Student: One glutamate on bacterial ribonuclease HI has a phenylalanine, a tyrosine and an arginine from a 66-residue minibinder gathered around it.

The ribonuclease is the target: MSTQQTHTIYIGISSTQEQSALALVIYDEDGLKVRDYVIDLDKPVNNTELEMIALIEGLEYALDDDEIVMRSDFCVRGFNEWLDNWKRKGWRKADNKPVAYRDYWQIVEKLRSAKYIKVRRAERCCPQIDEAYALAKPIHHH

The binder starts as: QSERHGISEELRALFTRLIFYFYANDKNSDLFKEVAREYAEVRRNPSGEDALYRRLEKVMARLESQ

Computed backbone of the complex, before any changes:
Amino acid sequence: MSTQQTHTIYIGISSTQEQSALALVIYDEDGLKVRDYVIDLDKPVNNTELEMIALIEGLEYALDDDEIVMRSDFCVRGFNEWLDNWKRKGWRKADNKPVAYRDYWQIVEKLRSAKYIKVRRAERCCPQIDEAYALAKPIHHH
Amino acid sequence: QSERHGISEELRALFTRLIFYFYANDKNSDLFKEVAREYAEVRRNPSGEDALYRRLEKVMARLESQ
């Protein structure tokens, strides 16, 4: 039943000196929010790494035809434009050093191969992603 | 309002081990697709978490014993 309707998954992140969090805000095809949730990490994680963790969370949640929406240009372009070439070249850049966040990208590649999931950049005016970023902030629960 | 929830650390860790195993071996793509979908279903509805954990333990044990 729930597997027949596609979801759009909006990603938000927040990183402070003490902790990091990511949030998923999920809407159905009719534009209704079906759920949201936050995952707190026990440690601070830089924004790019946190974005990679959030992409993996979205891919683990998603089923076929779902769409993940992110602000992260690195994650979106890596998923759509760079990943196949990185895999073909043994996960190495032109200078023969490993691509940044290689282990995360290997997980992403395997999840992408298993399901048909779309990943796109959020438009400038996107209230749903604003909601996800607000939910990820630690002070929202006070 | 937001909810804070997730699956057990044990299941998350086990699924990550399976991802790396299937990545390294490049085999049983149908099995990995099945497992990945089951995991997504549990992420959406955690009521099946314990059953999935036991299933993935058996899967991992068989793969590692080859």

What does the swap R12K do in the binder's first helix?

Tutor: Every structure and binding effect here is a computer prediction, not a measurement. R12K comes out ahead and becomes the running best. Arg12 only grazes the target's Ile39 and Glu57, whereas Lys12 forms salt bridges with Glu57 and with Glu60, the glutamate you describe. The charge is unchanged, so the shorter lysine probably places it better.

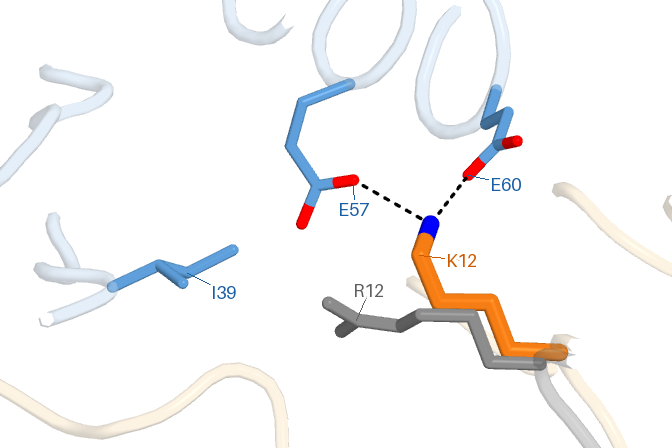
R12K beside target Ile39, Glu57 and Glu60, with the old side chain gray, the new one orange and target residues blue. Each close-up shows one of several predicted models, with close polar atoms joined by dashes; a bond that most other predictions lack is treated as absent in the text.

Student: And F32Y, in the second helix?

Tutor: It is inferior by the score, so Phe32 stays. Both rings rest against target Lys110 and Ala114, and tyrosine adds a hydrogen bond to the Lys110 backbone. That bond may not repay the cost of stripping water from the hydroxyl.

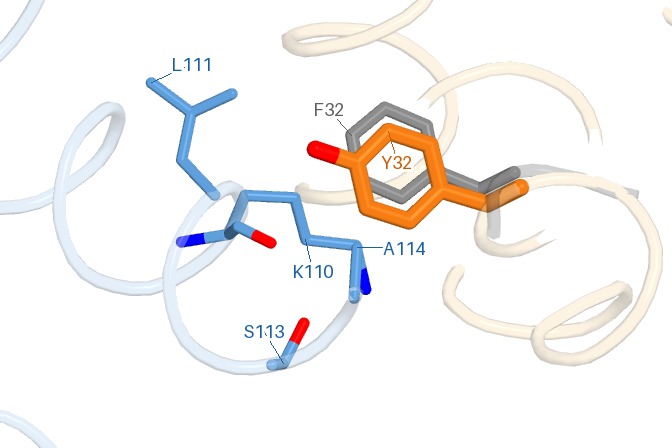
F32Y with target Lys110, Leu111, Ser113 and Ala114.

Student: What about Y23V, in the first helix?

Tutor: The predicted effect is strongly positive, and Val23 joins Lys12 in the running best. Tyr23 touches target Trp91 and Gln106, hydrogen bonding to the former. Valine gives up Trp91 and sits against Gln106 and Lys110. Binder Phe22 now reaches target Lys110 and binder Phe32 reaches target Leu111, although binder Ile19 and Arg43 leave target Lys110 and Tyr61, respectively. The smaller side chain may let the helices settle more snugly.

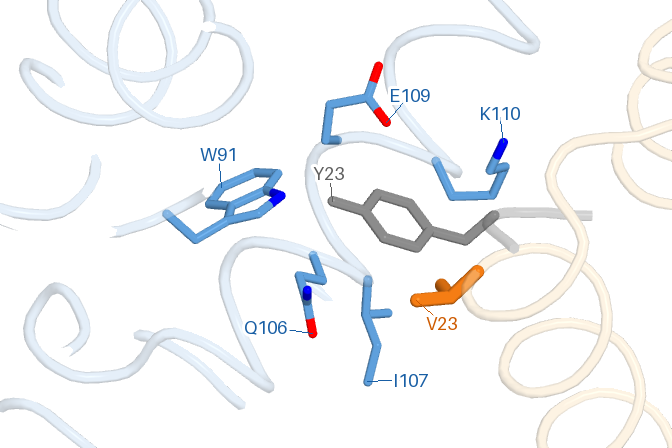
Y23V with target Trp91, Gln106 and Lys110.

Student: How does D26W fare, in the loop between the helices?

Tutor: That design comes out behind in the prediction. Asp26 has a salt bridge with target Lys110, while tryptophan finds no lasting partner, and binder Val23 loses that lysine too. Charge seems more useful here than bulk.

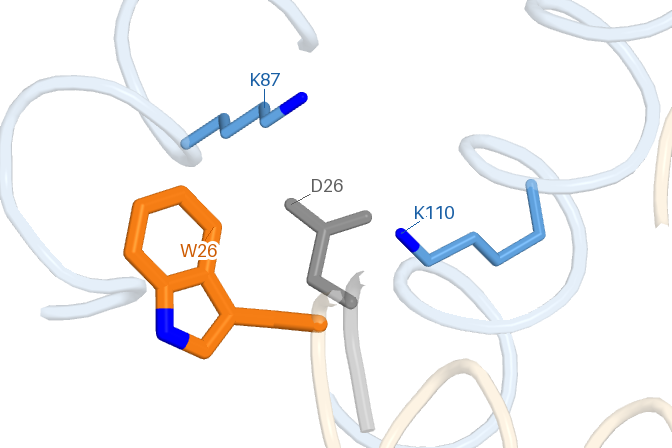
D26W with target Lys87 and Lys110.

Student: And N25H, next door?

Tutor: The predicted effect is neutral, so Asn25 remains. Neither residue makes steady contact with the target from this loop position.

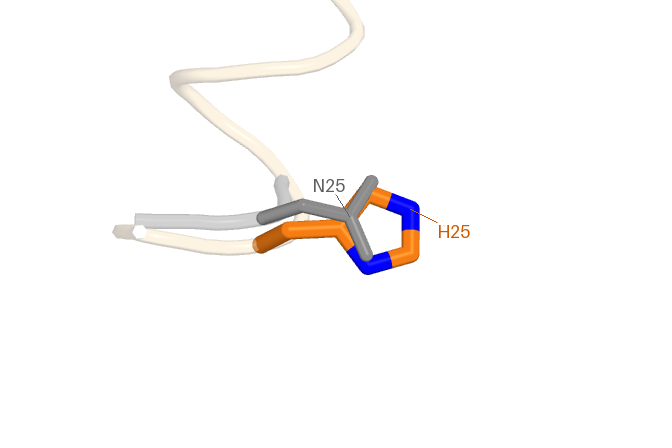
N25H, with no target residue near enough to draw.

Student: What does K33R do in the second helix?

Tutor: It is about level with the running best and is not kept. Either long, positive side chain leans on target Ala114.

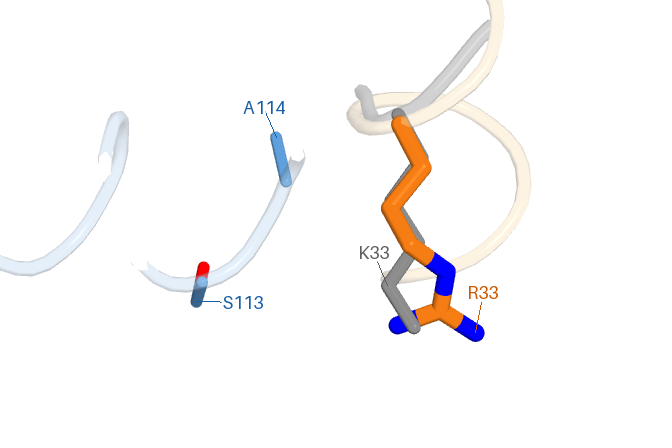
K33R with target Ser113 and Ala114.

Student: And Y39K, further along that helix?

Tutor: It comes out far behind in the prediction. Tyr39 lies against target Glu60, and lysine turns that into a salt bridge. But binder Lys12 and Arg43 already pair with Glu60, so another positive charge may crowd them while sacrificing the ring's packing. Some contacts appear elsewhere, yet binder Phe32 loses target Leu111, and Arg43 loses a hydrogen bond to target Tyr37.

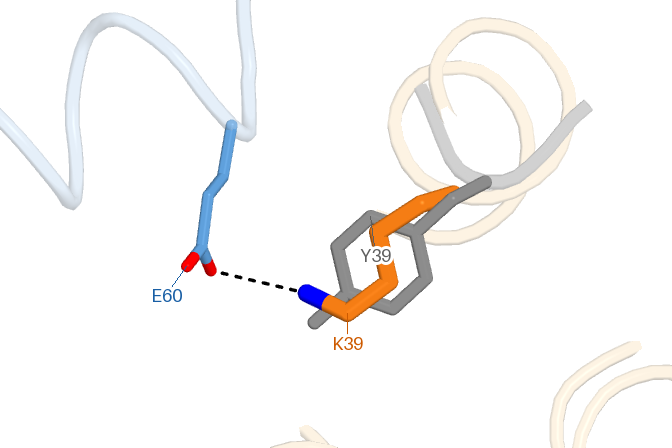
Y39K with target Glu60.

Student: What about R4V, in the binder's opening loop?

Tutor: By the score it is roughly a tie, and Arg4 stays. Arginine skims target Tyr37, Val38 and Asp40, and valine skims Tyr37 and Ile39, so there seems little to gain or lose.

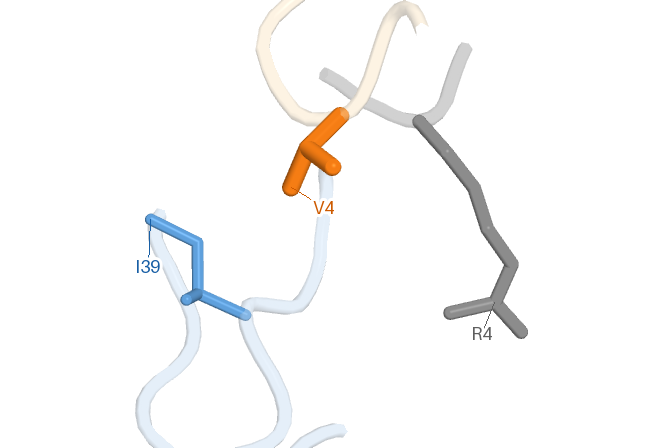
R4V near target Ile39, with the old binder laid onto the new pose.

Student: And F15V, in the first helix?

Tutor: The predicted effect is negative. Phe15 presses against target Glu60 and Leu111, while valine holds neither, presumably because it is too short to span the gap.

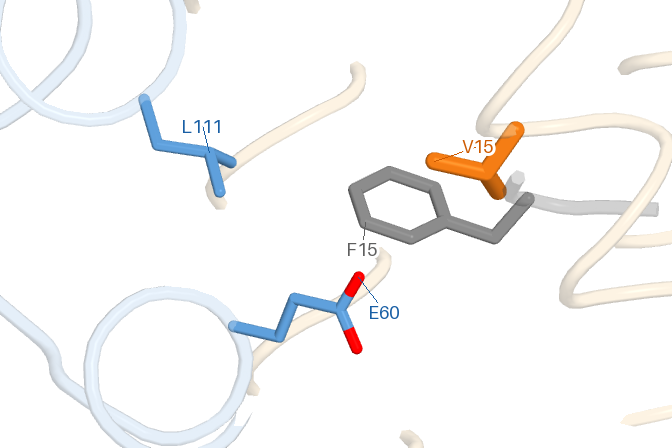
F15V with target Glu60 and Leu111.

Student: How does A40R do, in the second helix?

Tutor: It is far inferior by the score. Ala40 nestles against target Leu63. Arginine instead hydrogen bonds to the backbones of target Leu59, Ala62 and Leu111, but also lies against the like-charged Lys115. Binder Arg37 loses its salt bridge with target Asp64, and binder Phe22 and Val23 leave target Lys110. Bulk and repulsion probably outweigh the new bonds.

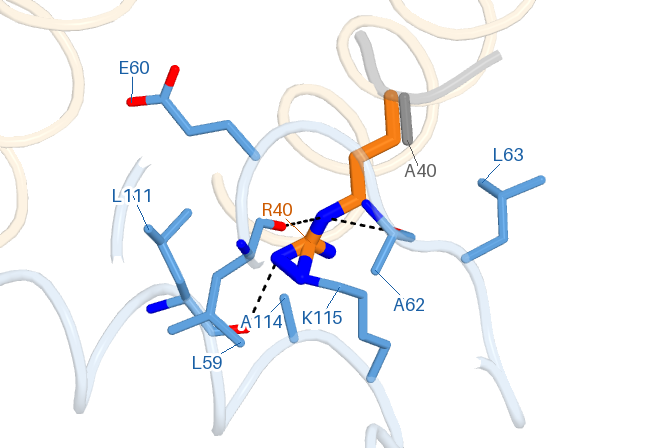
A40R with target Leu59, Ala62, Leu63, Leu111 and Lys115.

Student: What happens with E3K, a charge reversal in the opening loop?

Tutor: The prediction hardly moves, and Glu3 is retained. Glutamate only brushes target Asp36 and Tyr37, and lysine has no steady contact.

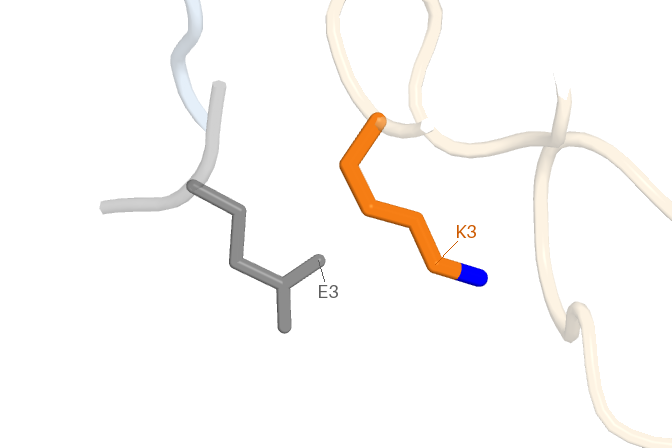
E3K, with the old binder laid onto the new pose and no target residue near enough to draw.

Student: And E3D, which keeps the charge?

Tutor: That design comes out about even and is also set aside. Aspartate just grazes target Tyr37 and Val38. Binder Val23 shifts from target Lys110 to Ile107 with no evident consequence.

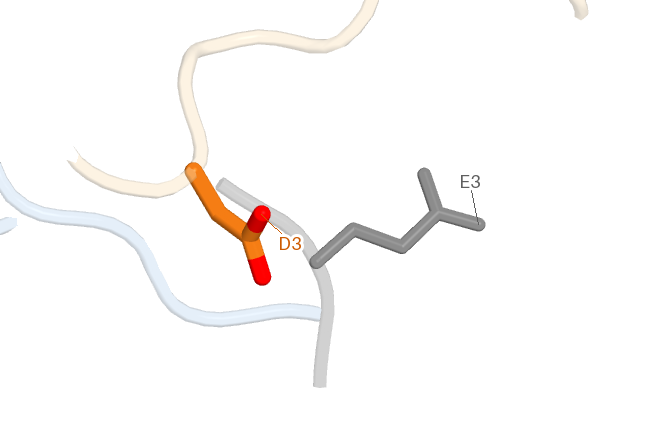
E3D, with the old binder overlaid on the new pose and no target residue in drawing range.

Student: What about R44S, in the second helix?

Tutor: It falls behind in the prediction. Arg44 lies against target His7, Tyr61 and Leu63, with a backbone hydrogen bond to Arg35 and a salt bridge to Asp66. Little serine only brushes Arg35 and Tyr61, so the lost packing and charge pairing are the likely cost.

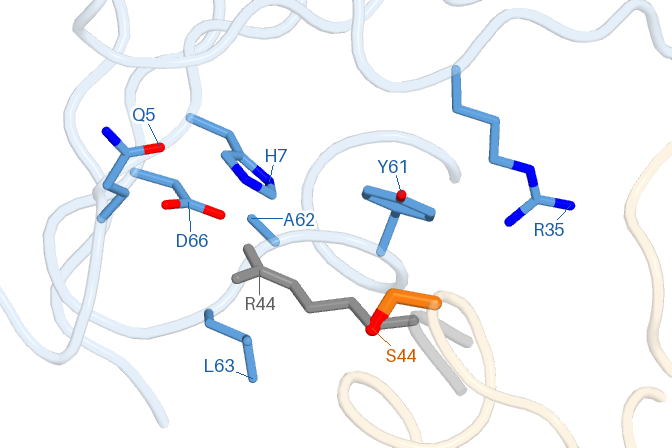
R44S with target His7, Arg35, Tyr61, Leu63 and Asp66.

Student: And R44D?

Tutor: The predicted effect is strongly negative. The binder has no reliable placement, so its new contacts are unknown. Plausibly, aspartate is repelled by target Asp66, which arginine pairs with.

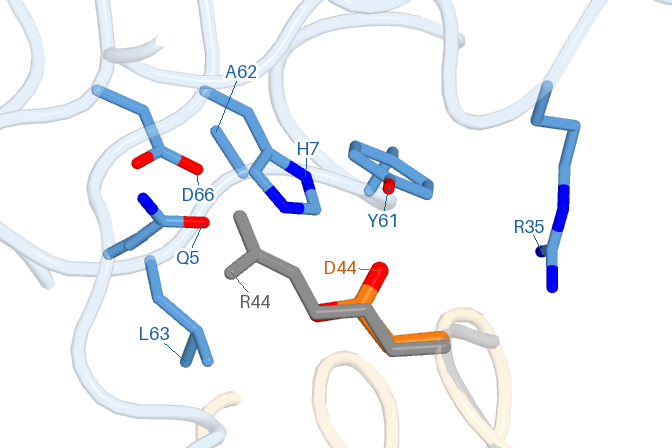
R44D laid onto the earlier design's pose, with target His7, Tyr61, Leu63 and Asp66.

Student: What does R44M give?

Tutor: A design far inferior by the score. Methionine keeps target Tyr61 but none of arginine's other partners, and binder Val23 and Arg37 lose target Lys110 and Lys115, respectively. Length without charge seems insufficient, though the contacts don't clearly explain why it trails serine.

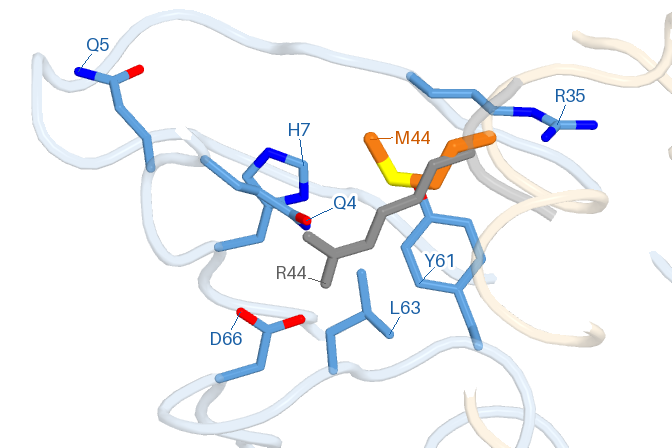
R44M with target His7, Tyr61, Leu63 and Asp66.

Student: How about E3H, back in the opening loop?

Tutor: The predicted effect is negligible, so Glu3 stays. Histidine trades glutamate's faint contacts for an equally faint one with target Val38, and binder Val23 again moves from target Lys110 to Ile107.

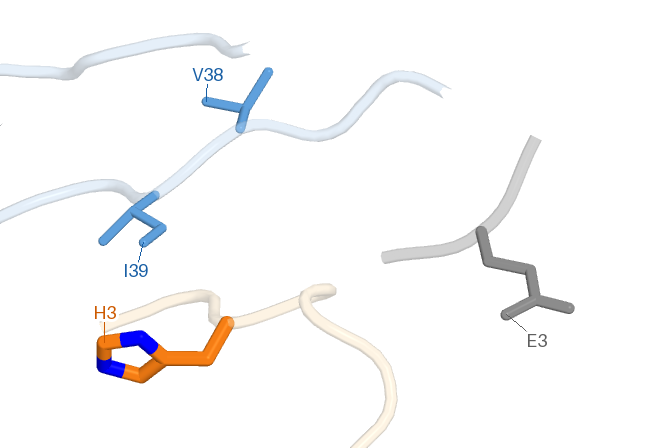
E3H near target Val38 and Ile39, with the old binder laid onto the new pose.

Student: And R44E, in the second helix?

Tutor: It comes out far behind in the prediction, with no trustworthy pose to inspect. As with aspartate, I infer that an acid forfeits arginine's contacts and is unwelcome near target Asp66.

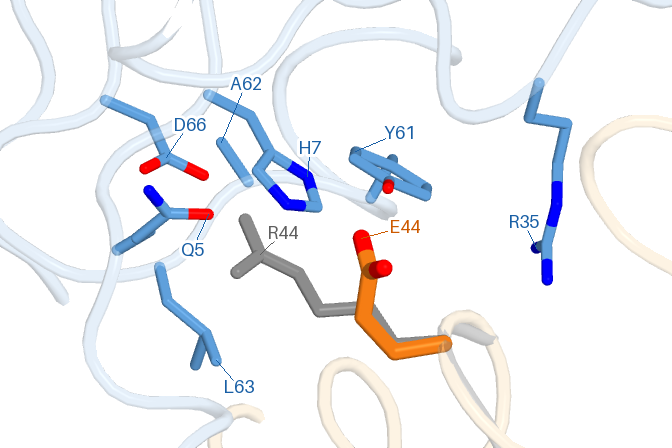
R44E laid onto the earlier design's pose, with target His7, Tyr61, Leu63 and Asp66.

Student: Which design is best overall?

Tutor: The one carrying R12K and Y23V, which is far ahead of the start and has a confidently predicted interface: QSERHGISEELKALFTRLIFYFVANDKNSDLFKEVAREYAEVRRNPSGEDALYRRLEKVMARLESQ

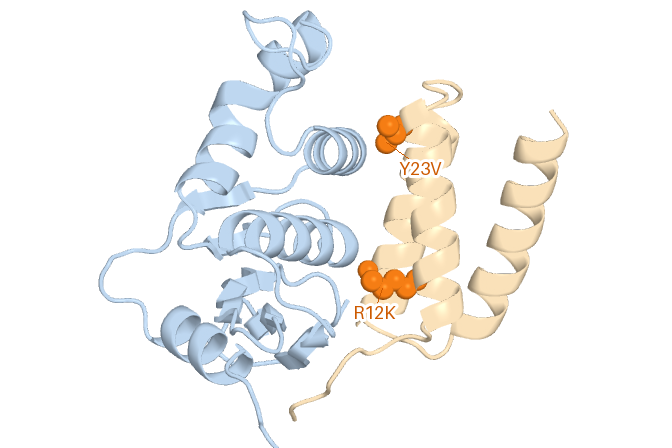
The final complex, with the target pale blue, the binder pale orange and the side chains changed by R12K and Y23V as orange spheres.

Student: So what does this target want from a binder?

Tutor: The predictions favor well-placed positive side chains facing its acids: binder Lys12 and Arg43 at target Glu57 and Glu60, binder Arg37 at target Asp64, and binder Arg44, which beats every replacement tried, at target Asp66. The target's Lys110 suits an acid at binder position 26.

For packing, they favor rings at binder positions 15 and 39 against target Glu60, phenylalanine at 32, compact valine at 23 and small alanine at 40. Binder Ile19 and Phe20 cover target Ile107, though no swap tests them, while swaps at binder positions 3, 4 and 25 make little difference.

They disfavor an acid at binder position 44, arginine at 40, lysine at 39 and tryptophan at 26. An extra hydrogen bond or salt bridge is no guarantee of better predicted binding, especially when existing contacts are lost along the way.